# Mutating a minibinder against an ArsR/SmtB family regulator

The target is a metalloregulator ArsR/SmtB family transcription factor from Alteromonadaceae.

Target sequence: MKMQTEHFFRCLADPVRLNLVLLLMHNSNKGELCSCELAEVLNEKLSTVSRHLVLLRNKGIVKENRHELWLYYQMSDELPSWAQDILNSCYQGNQHRLLALPALFQGKGEQRLCS

Starting binder sequence: NKKKKKKKVKRKKKKAFKIIKKAIKQLKEKKKKGGDKEKLDAKIDKLRYFTGAIKMAKNEKELKEVLQDLLNYNKKNKVFSEDLLKKMIKVVKQ

Every structure and every effect on binding described here is a computed prediction, not a measurement.

## Design 1: T51S/G52S

Q: On the binder's second helix, T51 rests against the target's L69 and W70, while G52 only grazes target C36, L46 and W70. Does T51S/G52S improve predicted binding?

A: Yes, and it becomes the running best. S51 keeps threonine's partners, while S52 meets L46 and hydrogen-bonds to target S35. That bond plausibly helps, though neither mutation is tested alone.

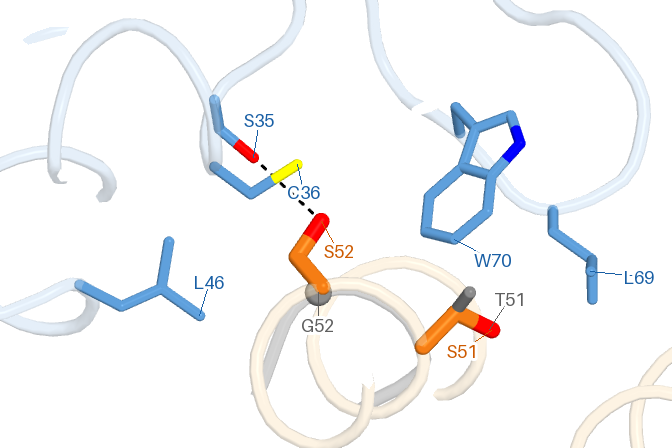
T51S/G52S beside target S35, C36, L46, L69 and W70, with old side chains gray, new ones orange and target residues blue. The close-ups each come from a single predicted structure, whose polar contacts are dashed; the text counts only contacts that most of the models share.

## Design 2: K55A

Q: Binder K55 lies against target W70 and L113 and hydrogen-bonds to the L113 backbone. Does K55A leave predicted binding unchanged?

A: No, it goes up, making this the running best. Alanine loses the bond but still touches both residues. Binder S51 gains a hydrogen bond to the target's L69 backbone and S52 reaches target C36, although K21 leaves L69. The shorter side chain may let the helix settle more snugly.

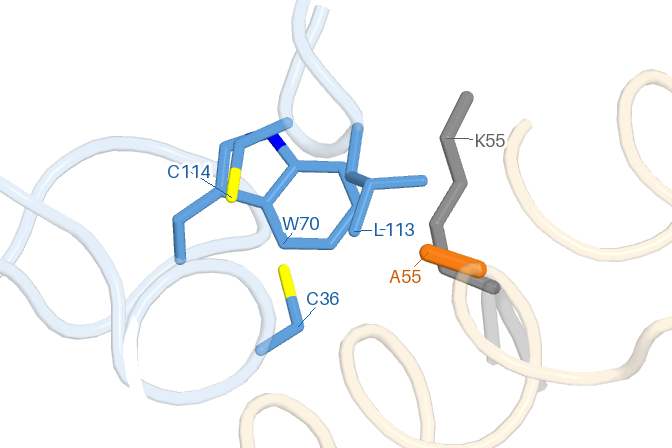
K55A with target C36, W70, L113 and C114.

## Design 3: S51A/A55K/K78G

Q: Binder S51 bonds to the target's L69 backbone, A55 touches target W70 and L113, and K78 sits in a loop without lasting target contact. Is S51A/A55K/K78G expected to bind worse?

A: Yes, worse, so design 2 stays. A51 has no hydroxyl to make the L69 bond, and binder M56 loses target E40. K55 regains its bond to L113, evidently without compensating. This fits a preference for serine at 51 and alanine at 55, but the effects cannot be separated.

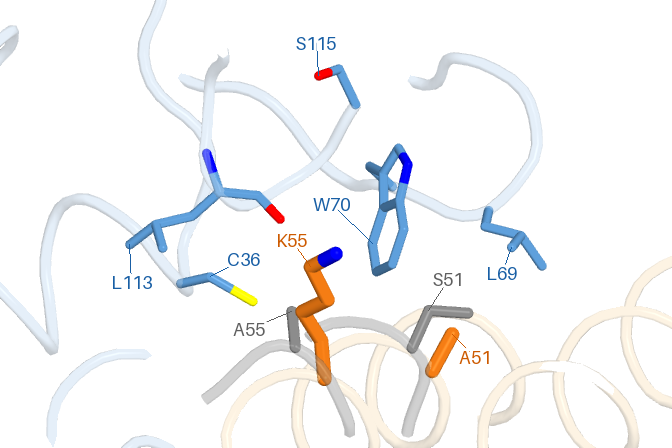
S51A and A55K with target C36, L69, W70, L113 and S115.

## Design 4: K30A

Q: K30, on the binder's first helix, has no regular partner on the target. Is it true that K30A would leave predicted binding unaffected?

A: Yes, essentially unaffected, and design 2 stays. Alanine makes no contact either, so the interface probably has little use for this side chain.

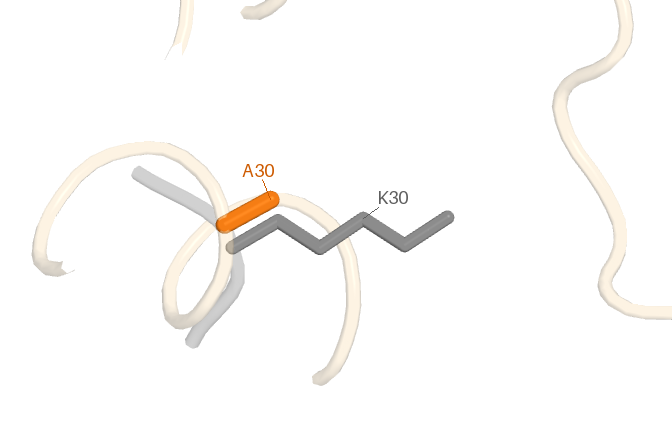
K30A, with no target residue near enough to draw.

## Design 5: I20D/K21T/M56I

Q: Binder I20 touches target L69, K21 forms a salt bridge with target E68, and M56 spans target C36, A39, E40 and L46. Does predicted binding rise after I20D/K21T/M56I?

A: No, it falls sharply, and the mutations are dropped. D20 loses L69, T21 touches L69 but cannot form the salt bridge, and I56 keeps only C36. Binder F17 also loses target L69 and W70. Charged aspartate is a poor neighbour for leucine, and branched isoleucine lacks methionine's reach, so several losses probably add up.

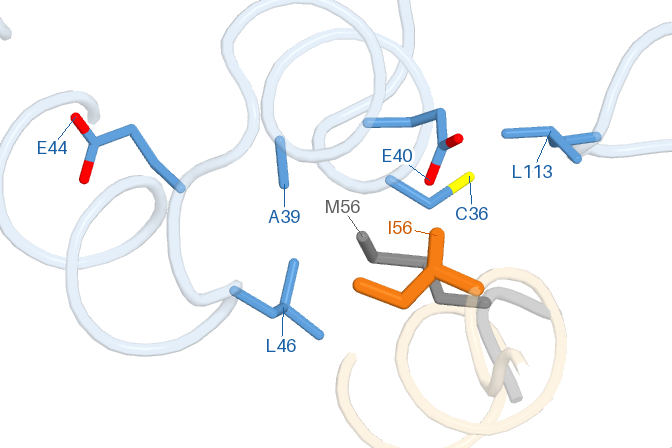
M56I with target C36, A39, E40, E44, L46 and L113.

## Design 6: K3A/I19V/I44A

Q: Binder K3 and I19, on the first helix, and I44, on the second, make no lasting target contact. Does K3A/I19V/I44A represent a predicted improvement?

A: Yes, an improvement, and it becomes the running best. The smaller replacements make no contact either, so the contacts do not explain the gain. A shift in how the binder's helices fit together is possible.

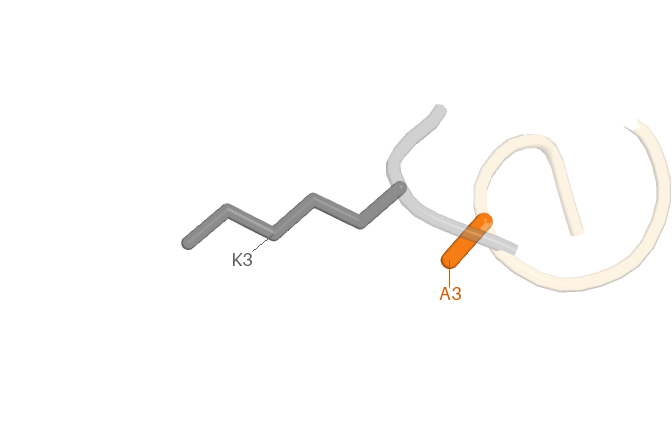
K3A, with no target residue within drawing range.

## Design 7: S52V

Q: Binder S52 hydrogen-bonds to target S35 and nestles against C36 and L46. Does S52V leave predicted binding unchanged?

A: No, it goes down steeply, and serine stays. Valine adds contact with target W70 and C114 but cannot bond to S35, and binder S51 loses its bond to the L69 backbone. A branched, nonpolar side chain probably crowds this spot and displaces the helix.

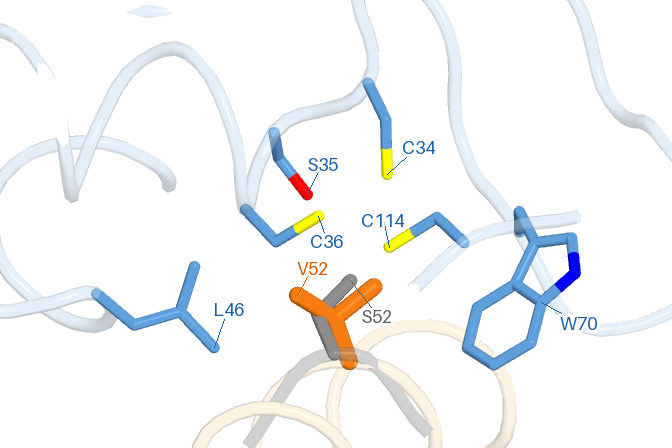
S52V among target C34, S35, C36, L46, W70 and C114.

## Design 8: K21R

Q: Binder K21 lies along target E68 and L69, forming a salt bridge with E68. Is K21R expected to bind worse?

A: No, about equally, so design 6 stays. Arginine preserves the salt bridge and the L69 contact, suggesting that either long, positive side chain serves.

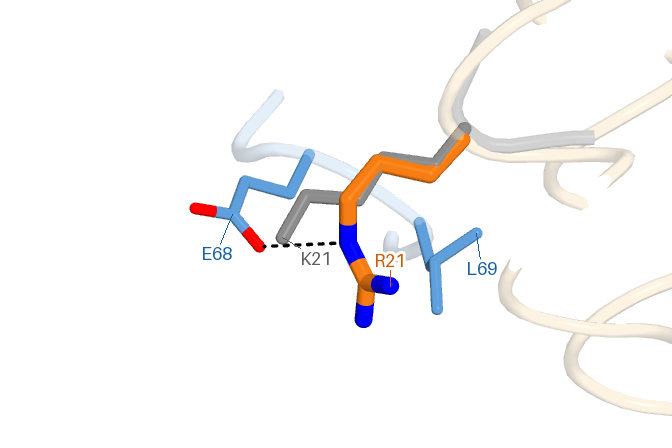
K21R beside target E68 and L69.

## Design 9: K32A/E38K

Q: Binder K32 and E38, on the first and second helices, do not engage the target. Would K32A/E38K leave predicted binding unaffected?

A: Yes, essentially, and neither is kept. Both positions stay out of contact, which is probably why even a charge reversal matters little.

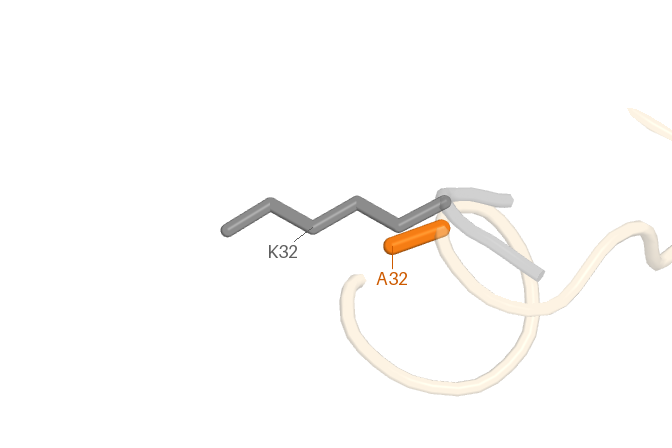
K32A, with no target residue close enough to show.

## Design 10: K7A/K18S/L27F

Q: K7, K18 and L27, all on the binder's first helix, have no consistent target partners. Does predicted binding rise after K7A/K18S/L27F?

A: No, it stays flat, and design 6 remains the running best. None of the replacements, even the bulky phenylalanine, forms a lasting contact.

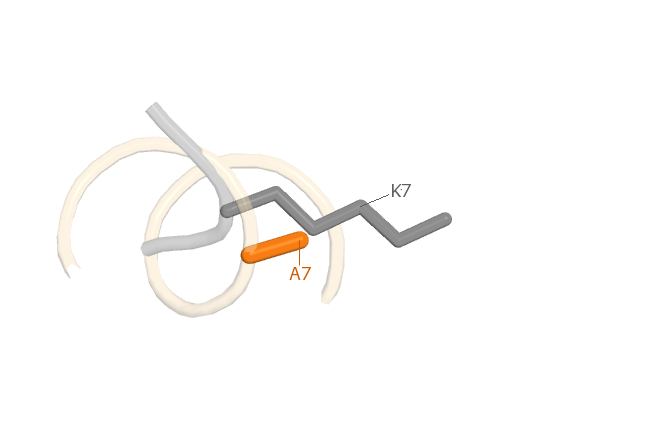
K7A, with no target residue nearby to draw.

## Design 11: R48F

Q: Binder R48 stretches across target R66, L69, W70 and L71 and hydrogen-bonds to the E68 backbone, despite R66's nearby positive charge. Does R48F improve predicted binding?

A: No, it is a regression, and arginine stays. Phenylalanine touches the same side chains and removes the like charge, but cannot make the backbone bond. Binder D45 also lies less closely against R66, and S52 loses target C36. The hydrogen bond seems to be worth more than relief from repulsion.

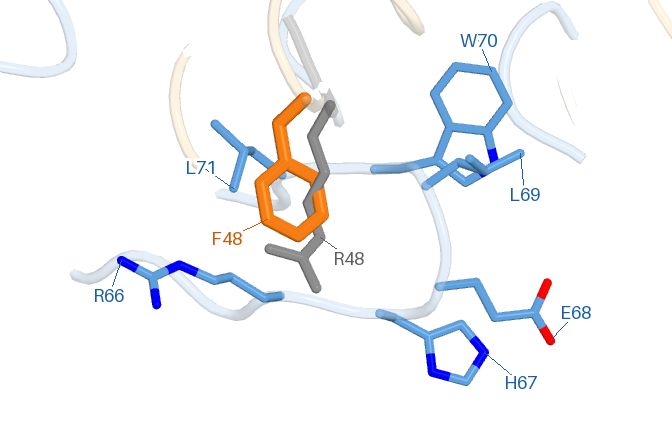
R48F against target R66, H67, E68, L69, W70 and L71.

## Design 12: K37P

Q: K37, near the start of the binder's second helix, makes no lasting target contact. Does K37P leave predicted binding unchanged?

A: Yes, about unchanged, and it is not kept. Proline makes no contact either, and binder K21 loosens against target E68. Proline often breaks helices but is usually tolerated in their first turn, which may apply here.

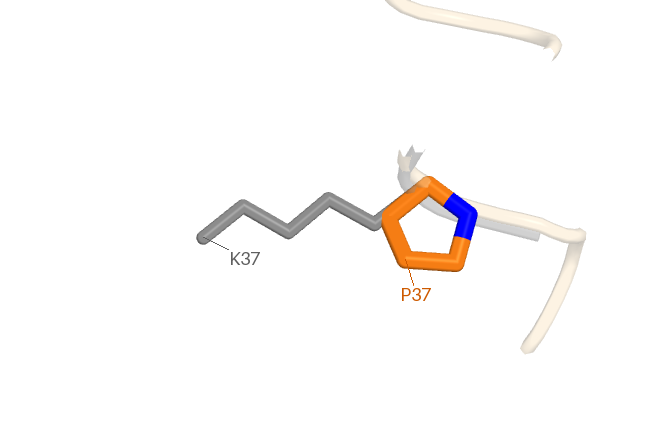
K37P, with no target residue in drawing range.

## Design 13: I24Y/Y49F

Q: Binder I24 touches target L69, and Y49 covers target L46, S47 and S50. Is I24Y/Y49F expected to bind worse?

A: Yes, worse, so design 6 stays. Y24 touches target E68 instead of L69, and binder K21 loosens against E68. F49 keeps tyrosine's partners. The lost hydrophobic contact with L69 is a plausible cause, though the missing hydroxyl at 49 could also matter.

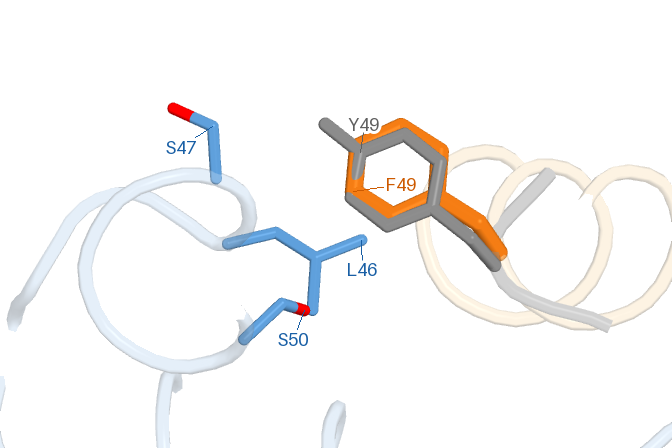
Y49F beside target L46, S47 and S50.

## Design 14: A3L/K21R/I54V

Q: Binder A3 and I54 do not engage the target, while K21 pairs with target E68 and touches L69. Is it true that A3L/K21R/I54V would leave predicted binding unaffected?

A: Yes, essentially unaffected, and none is carried forward. L3 and V54 remain out of contact, while R21 again keeps the salt bridge, consistent with design 8.

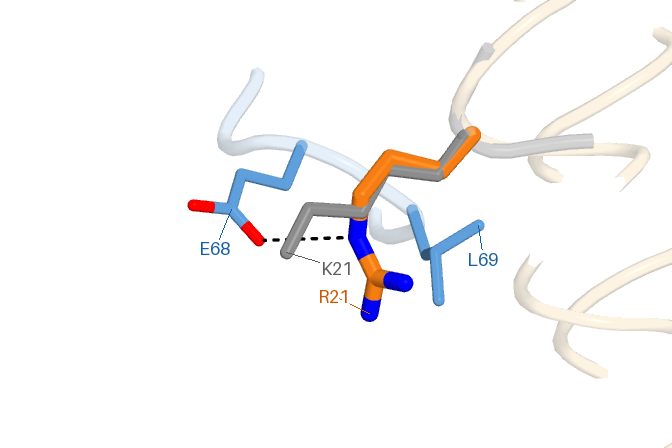
K21R next to target E68 and L69.

## Design 15: S52L

Q: Binder S52 sits against target C36 and L46, its hydroxyl bonded to S35. Does predicted binding rise after S52L?

A: No, it falls a long way, and serine stays. Like valine, leucine reaches target W70 and C114 while the bonds from binder 52 to S35 and from S51 to the L69 backbone disappear. Extra hydrophobic contact apparently cannot replace a small, polar fit.

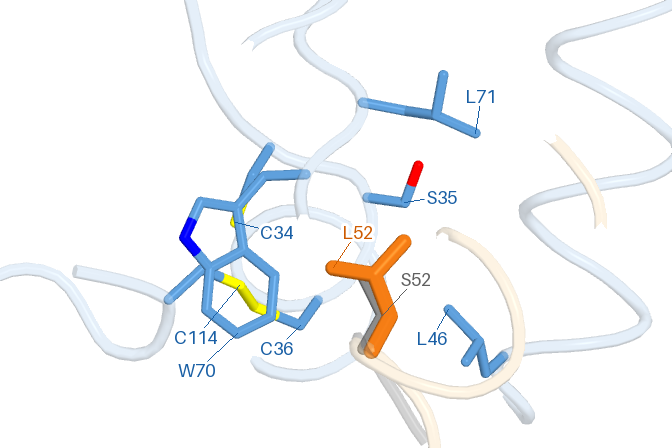
S52L among target C34, S35, C36, L46, W70, L71 and C114.

## Design 16: K10R

Q: K10, on the binder's first helix, has no regular target partner. Does K10R improve predicted binding?

A: No, it is neither better nor worse, and design 6 stays. Arginine keeps the charge and also makes no contact. Binder K21 loosens against target E68, at no apparent cost.

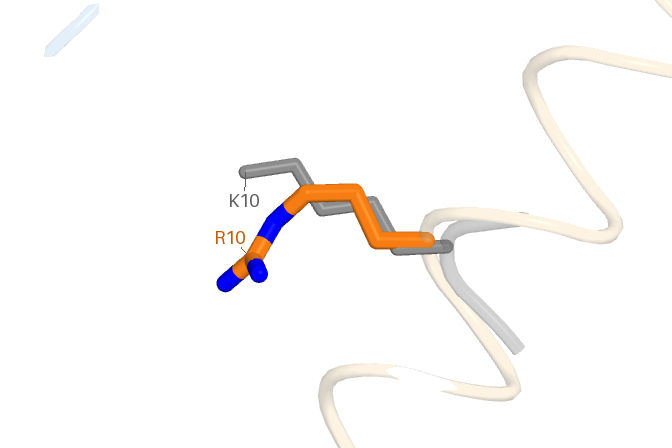
K10R, with no target residue near enough to show.

## Design 17: L63A/K87E/V92A

Q: Binder L63, on the third helix, and K87 and V92, on the fourth, make no lasting target contact. Does L63A/K87E/V92A leave predicted binding unchanged?

A: Yes, about unchanged, and none is kept. The replacements also stay clear of the target, though binder K21 again loosens against E68. These helices seem to contribute little directly.

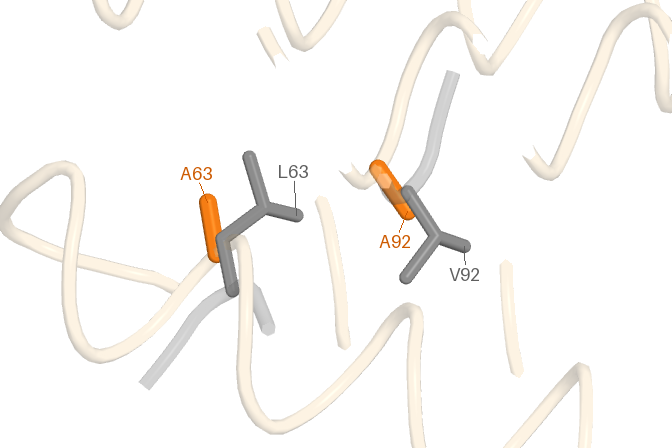
L63A and V92A, with no target residue close enough to draw.

## Design 18: D45R/Y49G/M56N

Q: Binder D45 forms a salt bridge with target R66, near the like-charged E64. Y49 covers target L46, S47 and S50, and M56 spans C36, A39, E40 and L46. Is D45R/Y49G/M56N expected to bind worse?

A: Yes, far worse, and it is dropped. No reliable bound arrangement emerges, so new contacts cannot be read. Arginine would plausibly repel R66, while glycine and asparagine would strip hydrophobic cover from L46, but their shares are unknown.

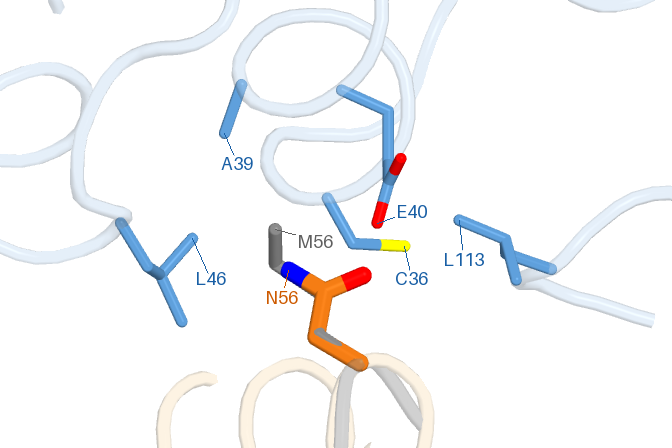
M56N laid onto the earlier design's pose, with target C36, A39, E40, L46 and L113.

## Design 19: D45Q/R48Q/S52M

Q: Binder D45 pairs with target R66, R48 bonds to the target's E68 backbone, and S52 bonds to target S35. Would D45Q/R48Q/S52M leave predicted binding unaffected?

A: No, it would drop heavily, and the mutations are discarded. The binder's placement is too uncertain to show contacts. Neutral Q45 cannot form a salt bridge, Q48 has less reach than arginine, and M52 probably crowds its site as valine and leucine appear to. Any of these could contribute.

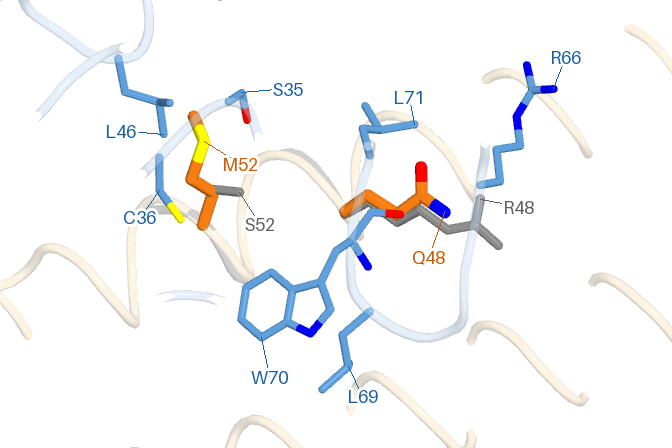
R48Q and S52M laid onto the earlier design's pose, with target S35, C36, L46, R66, L69, W70 and L71.

## The overall best design

Design 6 is the best overall, carrying K3A/I19V/I44A/T51S/G52S/K55A. It has a confidently modelled interface and is predicted to bind far better than the start.

Final binder sequence: NKAKKKKKVKRKKKKAFKVIKKAIKQLKEKKKKGGDKEKLDAKADKLRYFSSAIAMAKNEKELKEVLQDLLNYNKKNKVFSEDLLKKMIKVVKQ

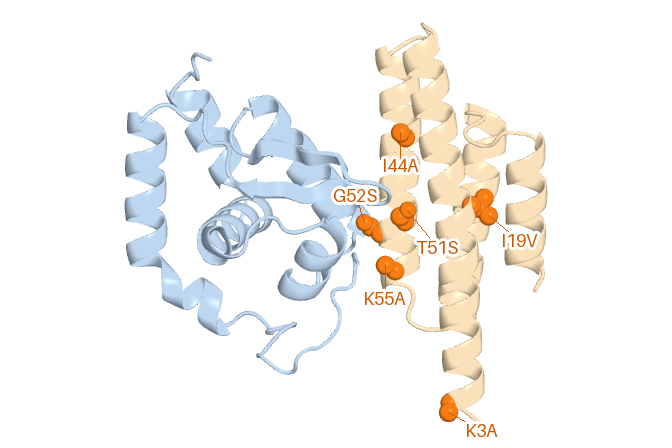
The final complex, with the target pale blue, the binder pale orange and side chains that differ from the start as orange spheres.

## What this target wants from a binder

The predictions favor a second helix with small side chains at its closest approach: serine at 51 for the target's L69 backbone, serine at 52 for target S35, and alanine rather than lysine at 55 beside target W70. Around these, they favor R48, which bonds to the target's E68 backbone. Acidic D45 facing target R66, and Y49 and M56 covering target L46, also look worth keeping, though they are only changed alongside other mutations.

On the binder's first helix, the favored pattern is hydrophobic F17, I20 and I24 around target L69, with lysine or arginine at 21 for target E68.

The predictions argue against larger nonpolar residues at 52, phenylalanine at 48, and combinations that strip away salt bridges and hydrophobic cover. Mutations outside the interface are mostly neutral, apart from the unexplained predicted gain with K3A/I19V/I44A.